Student: A tryptophan on the target, an NADPH-dependent FMN reductase from Vibrionaceae, lies against aromatic rings of this 74-residue minibinder. What suits the site around it?

Target sequence: MNILIIKGSLNPDSTSSLVAERIETQLSRDQNLVVKEFDIRKLPVPYYRPEEHWGEGASFDKLNRNTQALLELLKWADAFIISTPDYHGSISGALKNVLDHGWLEFGAKLFGYVVSGHDGGHNVITSLQTSIRNSHGWSMPYFISFSDEDIDDGIISSEVETKINMFCSDFPYYAKLLSTAYQDRSDNENSFCHRYIKVNL

Starting binder: ASSRVRSLARFVERAFGLTAEELRAADLEDLIGTPENKARLFRFARGSSDERDRIYYFYLVRYPKEAIEALRGL

The predicted pose of the binder on its target:
């Protein structure tokens, strides 16, 4: 099962990125999982322009090389984990731009969230869940939230480590269940799984 | 073939006025790959009352190799 971690911080010293890396390490111990990252700092993509993606004369081969790489990763993933700080009560414009590139690639797939923020990240989660639901993605019923106080000189608190362990146990389990459910529903004309063609026909 | 692949095939058939036999005989790389034919697919999908036709157009533009492979399996 293929898991993509999207790191939505522009800060090289981001605590949300540190926790995402800790999750990547733990998930990578499972031989049934293949875990990759997309870091908005390391692979910048141009602003999404609908005409370039599906307008008259649109072509995948004409897209920016970094955009092509992003889209290949979105297609490859069976499930997603998004890590982000709280930028003014929401996600960053750069992370929103990454999410604007996905549509069919998100449908019927599970999303988990890791949010650093002073106020528990609830506004950030609302923004993420709204965007993902509009693309017919599933969200985990809980998320990892923490503040900078939970990270001391790169050391993650025992409380956040407990959240990470629970998340790494639950996320792959539910991602597999939802992938199976999509396969079972994809030929039912009365299902959203049928109406939205997954990239793997 | 899955009902999704059959629905994609019907979209292409309607967009070009082809029978199922004509679609099976077509050069699919040419039919969905040339600028002229992509423009025809775009205009057909934009004008369609069925919102799924825009999804099929989007899929053909973004994943042409996978679409060709699926259609050849019909």
């Amino acid at each position: 099962m293929n898991i993509l971690i999207i790191k939505g911080s522009l800060n090289p010293d981001s605590t949300s990125s540190l926790v995402a890396e800790r999750i990547e390490t733990q998930l990578s111990r499972d031989q049934n999982l293949v875990v990759k990252e997309f870091d908005i700092r390391k692979l910048p993509v141009p602003y999404y322009r609908p005409e370039e993606h599906w307008g008259e004369g649109a072509s995948f081969d004409k897209l920016n090389r970094n955009t092509q790489a992003l889209l290949e990763l979105l297609k490859w993933a069976d499930a997603f984990i998004i890590s982000t700080p709280d930028y003014h009560g929401s996600i960053s414009g750069a992370l929103k731009n990454v999410l604007d590139h996905g549509w069919l690639e998100f449908g019927a797939k599970l999303f988990g969230y890791v949010v650093s923020g002073h106020d528990g990240g609830h506004n950030v989660i609302t923004s993420l869940q709204t965007s993902i639901r509009n693309s017919h993605g599933w969200s985990m019923p809980y998320f990892i939230s923490f503040s900078d106080e939970d990270i001391d000189d790169g050391i993650i608190s025992s409380e956040v480590e407990t959240k990470i362990n629970m998340f790494c146990s639950d996320f792959p389990y539910y991602a597999k269940l939802l992938s199976t459910a999509y396969q079972d529903r994809s030929d039912n004309e009365n299902s959203f799984c049928h109406r939205y063609i997954k990239v793997n026909l | 073939a899955s009902s999704r692949v059959r629905s994609l095939a019907r979209f292409v058939e309607r967009a070009f006025g082809l029978t199922a036999e004509e679609l099976r005989a077509a050069d699919l790389e040419d039919l969905i790959g040339t600028p002229e034919n992509k423009a025809r697919l775009f205009r057909f999908a934009r004008g369609s009352s069925d919102e799924r036709d825009r999804i099929y157009y989007f899929y053909l533009v973004r994943y042409p190799k996978e679409a060709i492979e699926a259609l050849r399996g019909l």

Tutor: We can compare each variant with the best design so far. Every structure and outcome here is computed, not measured.

Student: Does S2Y/R4I/V61W bind better or worse than the starting design?

Tutor: Far worse, by prediction. Originally, the binder's loop residue S2 grazes target D187, R4 in helix 1 hydrogen-bonds to target Y182, and V61 in helix 5 rests on target A58. The variant cannot be placed reliably, so contacts cannot tell us which edit is responsible.

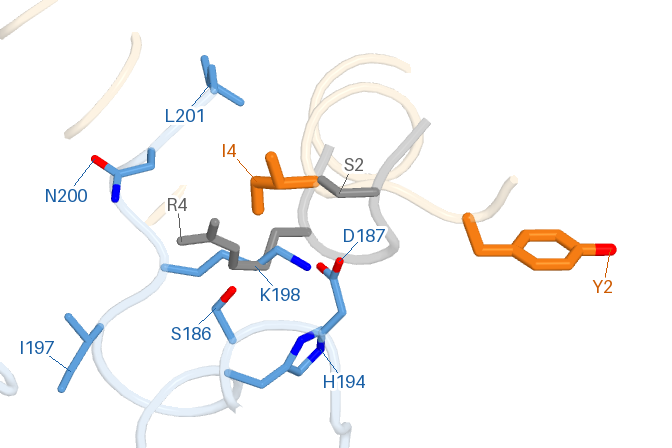
Binder edits R4I and S2Y are shown near target D187 and H194, with old side chains gray, new ones orange and target residues blue. These views use one predicted model apiece and draw its polar contacts as dashes; the description keeps to bonds found in a majority of the models.

Student: Does V61F alone gain or lose affinity?

Tutor: It loses predicted affinity. The ring reaches beyond target A58 to H53 and S59, but binder Y57 loses its hydrogen bonds to the target backbone at W54 and G55. Extra bulk may displace that neighbor.

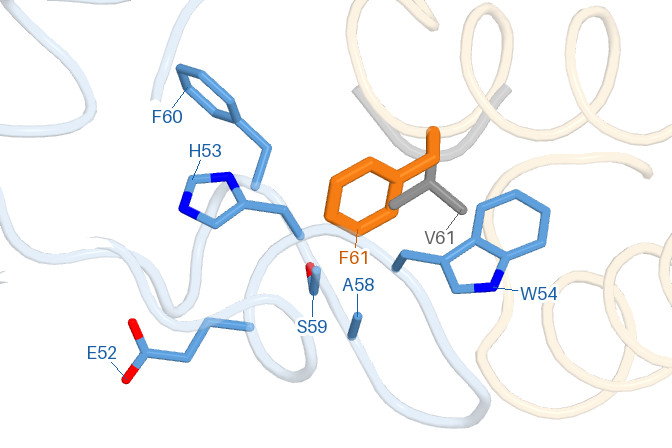
Binder edit V61F is shown with target H53, A58 and S59.

Student: What is Y56W likely to do to binding?

Tutor: Enhance it, the prediction says. In helix 5, tyrosine lies against target I197, whereas tryptophan meets K198 and L201. The broader ring may cover the target's C-terminal stretch better, although contacts also shift elsewhere. Y56W is carried forward.

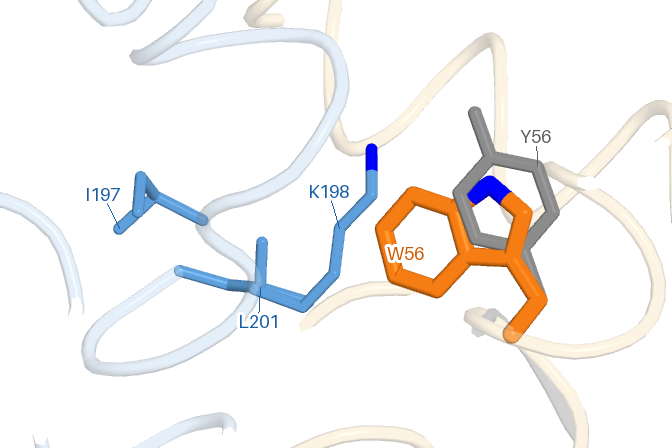
Binder edit Y56W is shown with target I197, K198 and L201.

Student: Would adding R4Q count as affinity maturation?

Tutor: No, predicted affinity stays flat. Arginine hydrogen-bonds to target Y182 and the backbone of S186 and N200. Glutamine bonds instead to K198 and the backbone of H194 and I197. The trade appears even, and the edit is set aside.

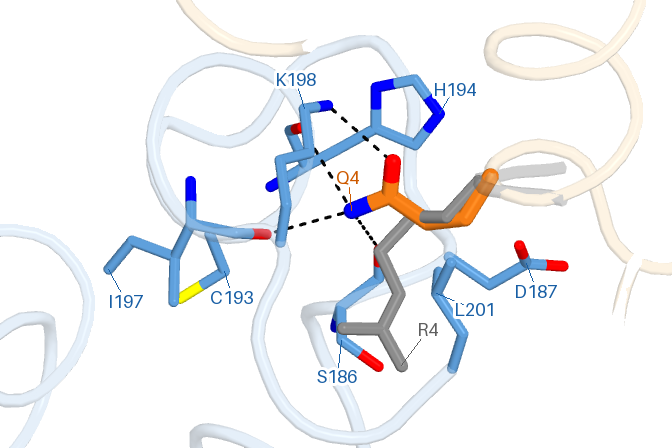
Binder edit R4Q is shown with target H194, I197 and K198.

Student: I only have budget for improvements. Does R10K/Y57E/F58H qualify?

Tutor: It doesn't; predicted binding goes down. Binder position 10, in helix 1, has little contact either way. In helix 5, E57 gives up tyrosine's packing against target W54 and its bond to the G55 backbone. Binder H58 keeps phenylalanine's partners, target W54, W103 and L104, and adds H53. Polar groups may suit this greasy patch poorly, but no edit is isolated.

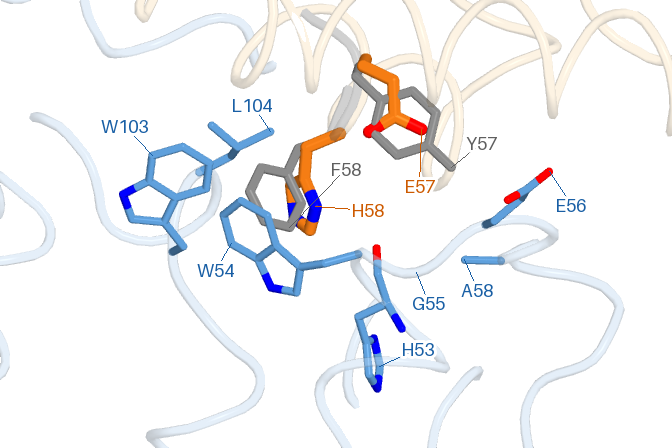
Binder edits F58H and Y57E are shown with target W54, W103 and L104.

Student: Does S3D/R4K/W56Q make the binder less sticky?

Tutor: Yes, less sticky as modelled. Binder S3, in helix 1, hydrogen-bonds to target E189 and H194; aspartate loses those bonds and puts a negative charge beside E189. Binder K4 retains the bond to target Y182, while Q56 loses tryptophan's packing. Repulsion and lost packing could both contribute.

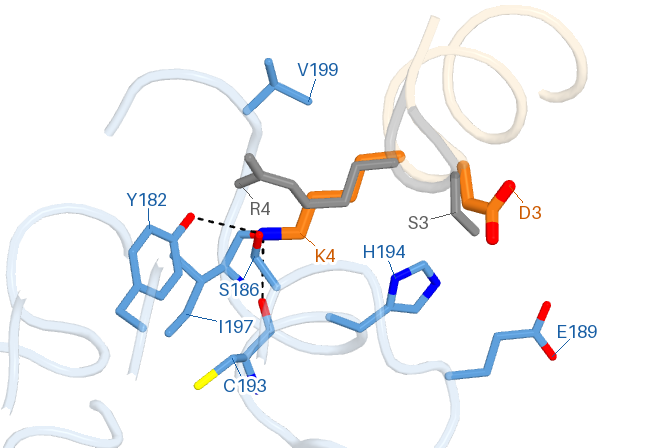
Binder edits R4K and S3D are shown with target Y182, E189 and H194.

Student: Does R4E bind better or worse than the best design so far?

Tutor: Worse; predicted binding drops. Glutamate only skims target Y182, S186 and H194, replacing none of arginine's hydrogen bonds. Its side chain cannot donate to backbone carbonyls as arginine and glutamine can, which may matter here.

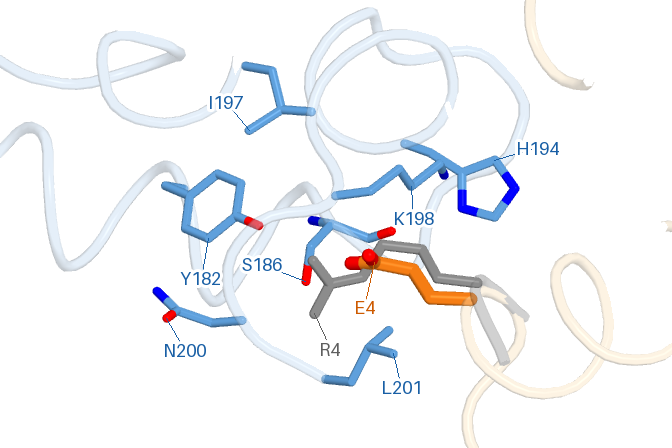
Binder edit R4E is shown with target Y182, S186 and H194.

Student: Does E66D gain or lose affinity?

Tutor: Neither; computed affinity is conserved. This helix 6 position keeps its salt bridge to target K75, so the shorter acid apparently reaches well enough. The best design so far still carries only Y56W.

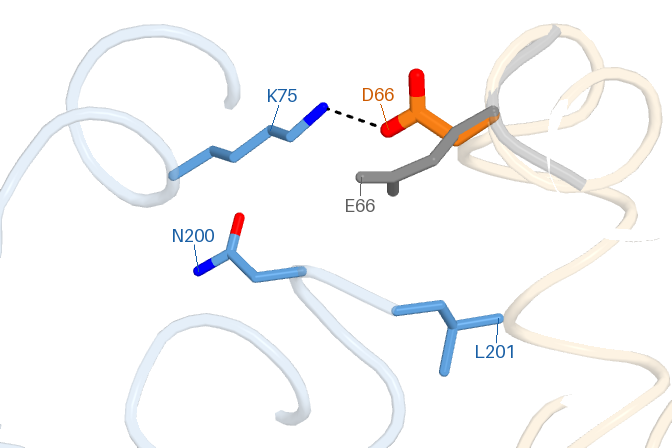
Binder edit E66D is shown with target K75.

Student: What should I expect from K38R/R62A/E66N?

Tutor: Sharply diminished binding, by prediction. Binder R62, in helix 5, forms a salt bridge with target E105, lies against L71, and hydrogen-bonds to H53 and the H101 backbone. Alanine loses all of this. In helix 4, binder R38 lacks lysine's bond to target S59, and binder N66 holds target K75 by a hydrogen bond in place of a salt bridge. The blame may be shared.

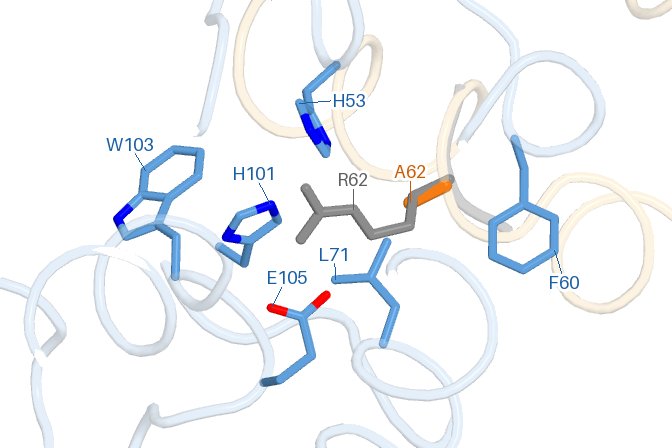
Binder edit R62A is shown with target H53, H101 and E105.

Student: Would E51S/R62K/E66A mature affinity?

Tutor: No, it severely erodes predicted affinity. Binder K62 keeps target E105, L71 and H101 but loses H53. In helix 5, S51 gives up glutamate's salt bridge to target R195 and hydrogen bond to Y196, while binder A66 cannot pair with target K75. These polar losses plausibly add up.

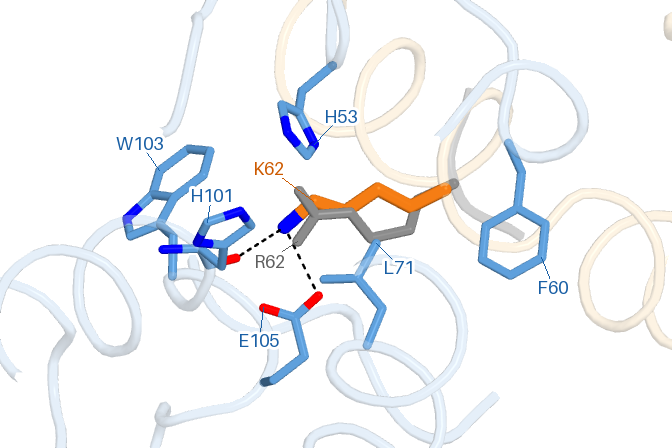
Binder edit R62K is shown with target H53, L71 and E105.

Student: Does F42T earn a place in my budget?

Tutor: It doesn't; modelled binding falls. Phenylalanine in helix 4 covers target G55 and E56, while threonine reaches only E56. Binder K38 and R43 also lose their links to target S59 and E56, suggesting that the ring steadies this helix against the loop.

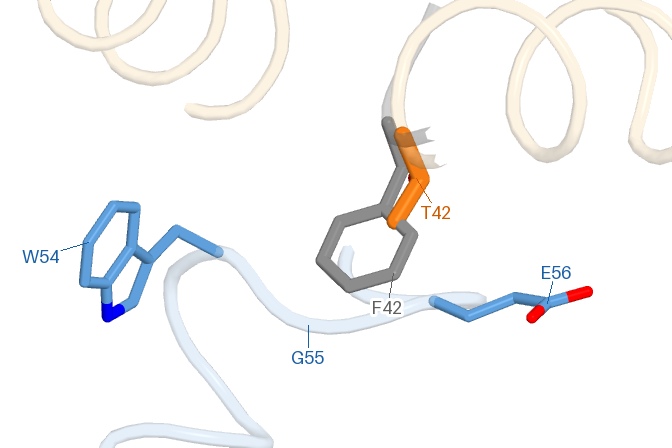
Binder edit F42T is shown with target G55 and E56.

Student: Is the binder less sticky with R43V?

Tutor: No, it is predicted to be about equally sticky. Valine removes helix 4's salt bridge to target E56, which perhaps contributes little because water competes for both charges. The edit is not kept.

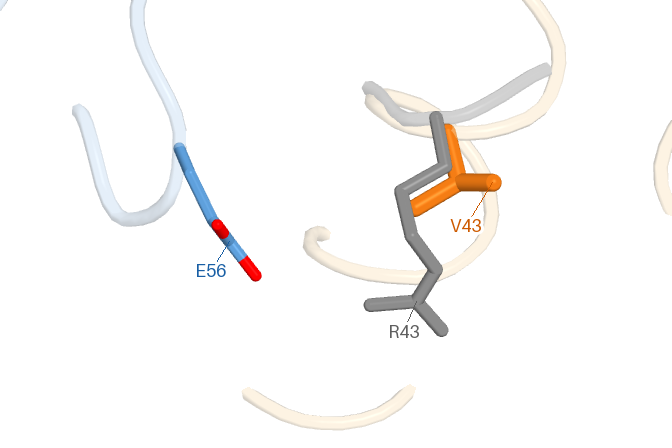
Binder edit R43V is shown with target E56.

Student: I'm considering ordering R4Y. Is it better or worse?

Tutor: Worse; computed binding drops. Tyrosine keeps the bond to target Y182 and trades backbone bonds at S186 and N200 for C193 and I197. Binder S3 shifts its bonding from target E189 toward D187. The contacts remain plentiful and don't readily explain the loss.

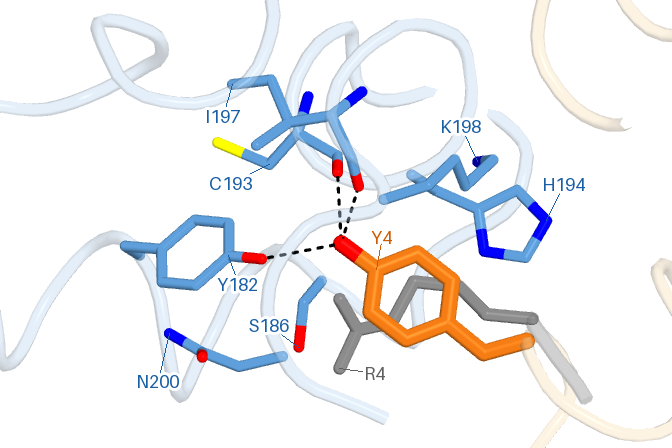
Binder edit R4Y is shown with target Y182, C193 and I197.

Student: Does R62Y gain or lose affinity?

Tutor: It loses a great deal of predicted affinity. Tyrosine retains target H53 and L71 and adds packing against F60 and L63, but loses the E105 salt bridge and H101 backbone bond. This lone edit suggests that packing cannot replace a positively charged donor here.

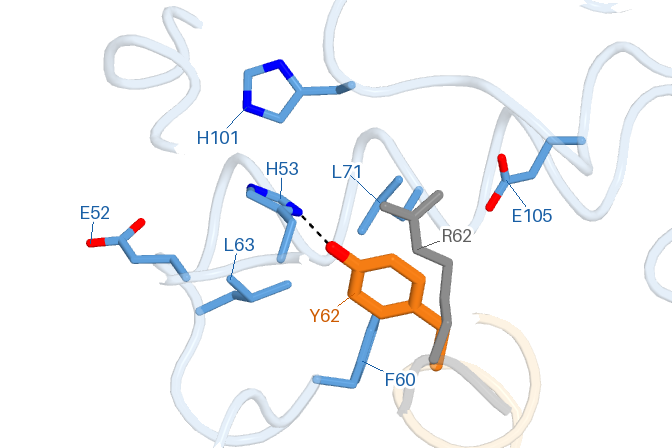
Binder edit R62Y is shown with target H53, F60 and E105.

Student: What is R4Q/F58M/E66D likely to do?

Tutor: Enhance binding, according to the prediction. Binder Q4 exchanges arginine's hydrogen bonds for ones to target K198 and the backbone of C193, H194 and I197. Binder D66 keeps target K75, and M58 touches target W54, W103 and L104, as phenylalanine does. Flexible methionine may let its neighbors settle: binder R62 gains packing against target W54 and L104, and binder Y57 regains its bond to the W54 backbone. R4Q and E66D are each neutral alone, but F58M never appears alone, so the gain could need the combination. All three are carried forward.

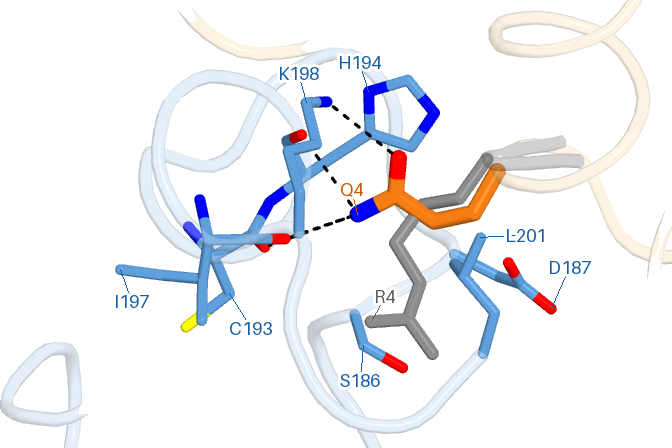
Binder edit R4Q is shown with target C193, H194, I197 and K198.

Student: Would S3A/K38R/R62A mature that design further?

Tutor: No, it erodes predicted affinity. Binder A3 loses serine's bonds to target E189 and H194, and binder A62 abandons the network around target E105. Binder R38 gains a bond to the target's A58 backbone, apparently too little to compensate. The separate effects are unresolved.

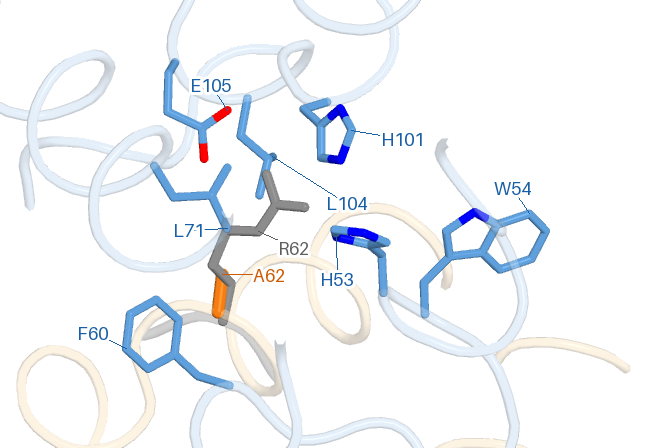
Binder edit R62A is shown with target W54, H101 and E105.

Student: Which design is best overall?

Tutor: R4Q/Y56W/F58M/E66D, which is predicted to bind far better than the start, with a confidently modelled interface. Its sequence is: ASSQVRSLARFVERAFGLTAEELRAADLEDLIGTPENKARLFRFARGSSDERDRIWYMYLVRYPKDAIEALRGL

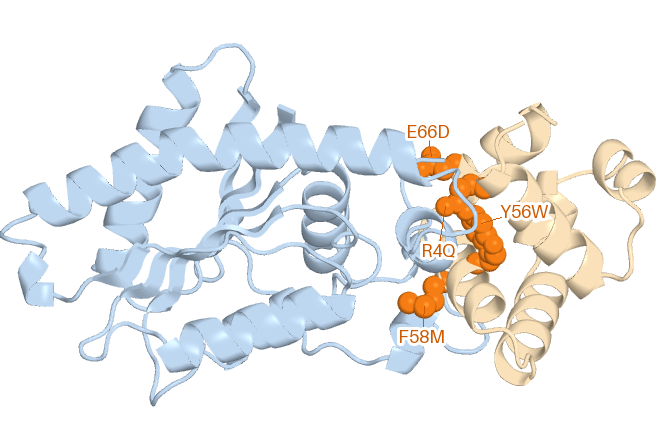
The final complex shows the target in pale blue and the binder in pale orange, with side chains that differ from the start as orange spheres.

Student: So what does this target want from a binder?

Tutor: The predictions favor an interface built on binder helix 5: arginine at 62 facing target E105 and H101, tryptophan at 56 against target K198 and L201, and tyrosine at 57 with methionine at 58 around target W54. Support for that last pair comes from combined edits, as does support for serine at 3 and glutamate at 51.

Around that core, they favor phenylalanine at binder position 42, glutamine or arginine at 4, and either acid at 66, while the salt bridge from 43 seems dispensable. They disfavor bulky rings at 61, glutamate or tyrosine at 4, threonine at 42, and replacing the arginine at 62.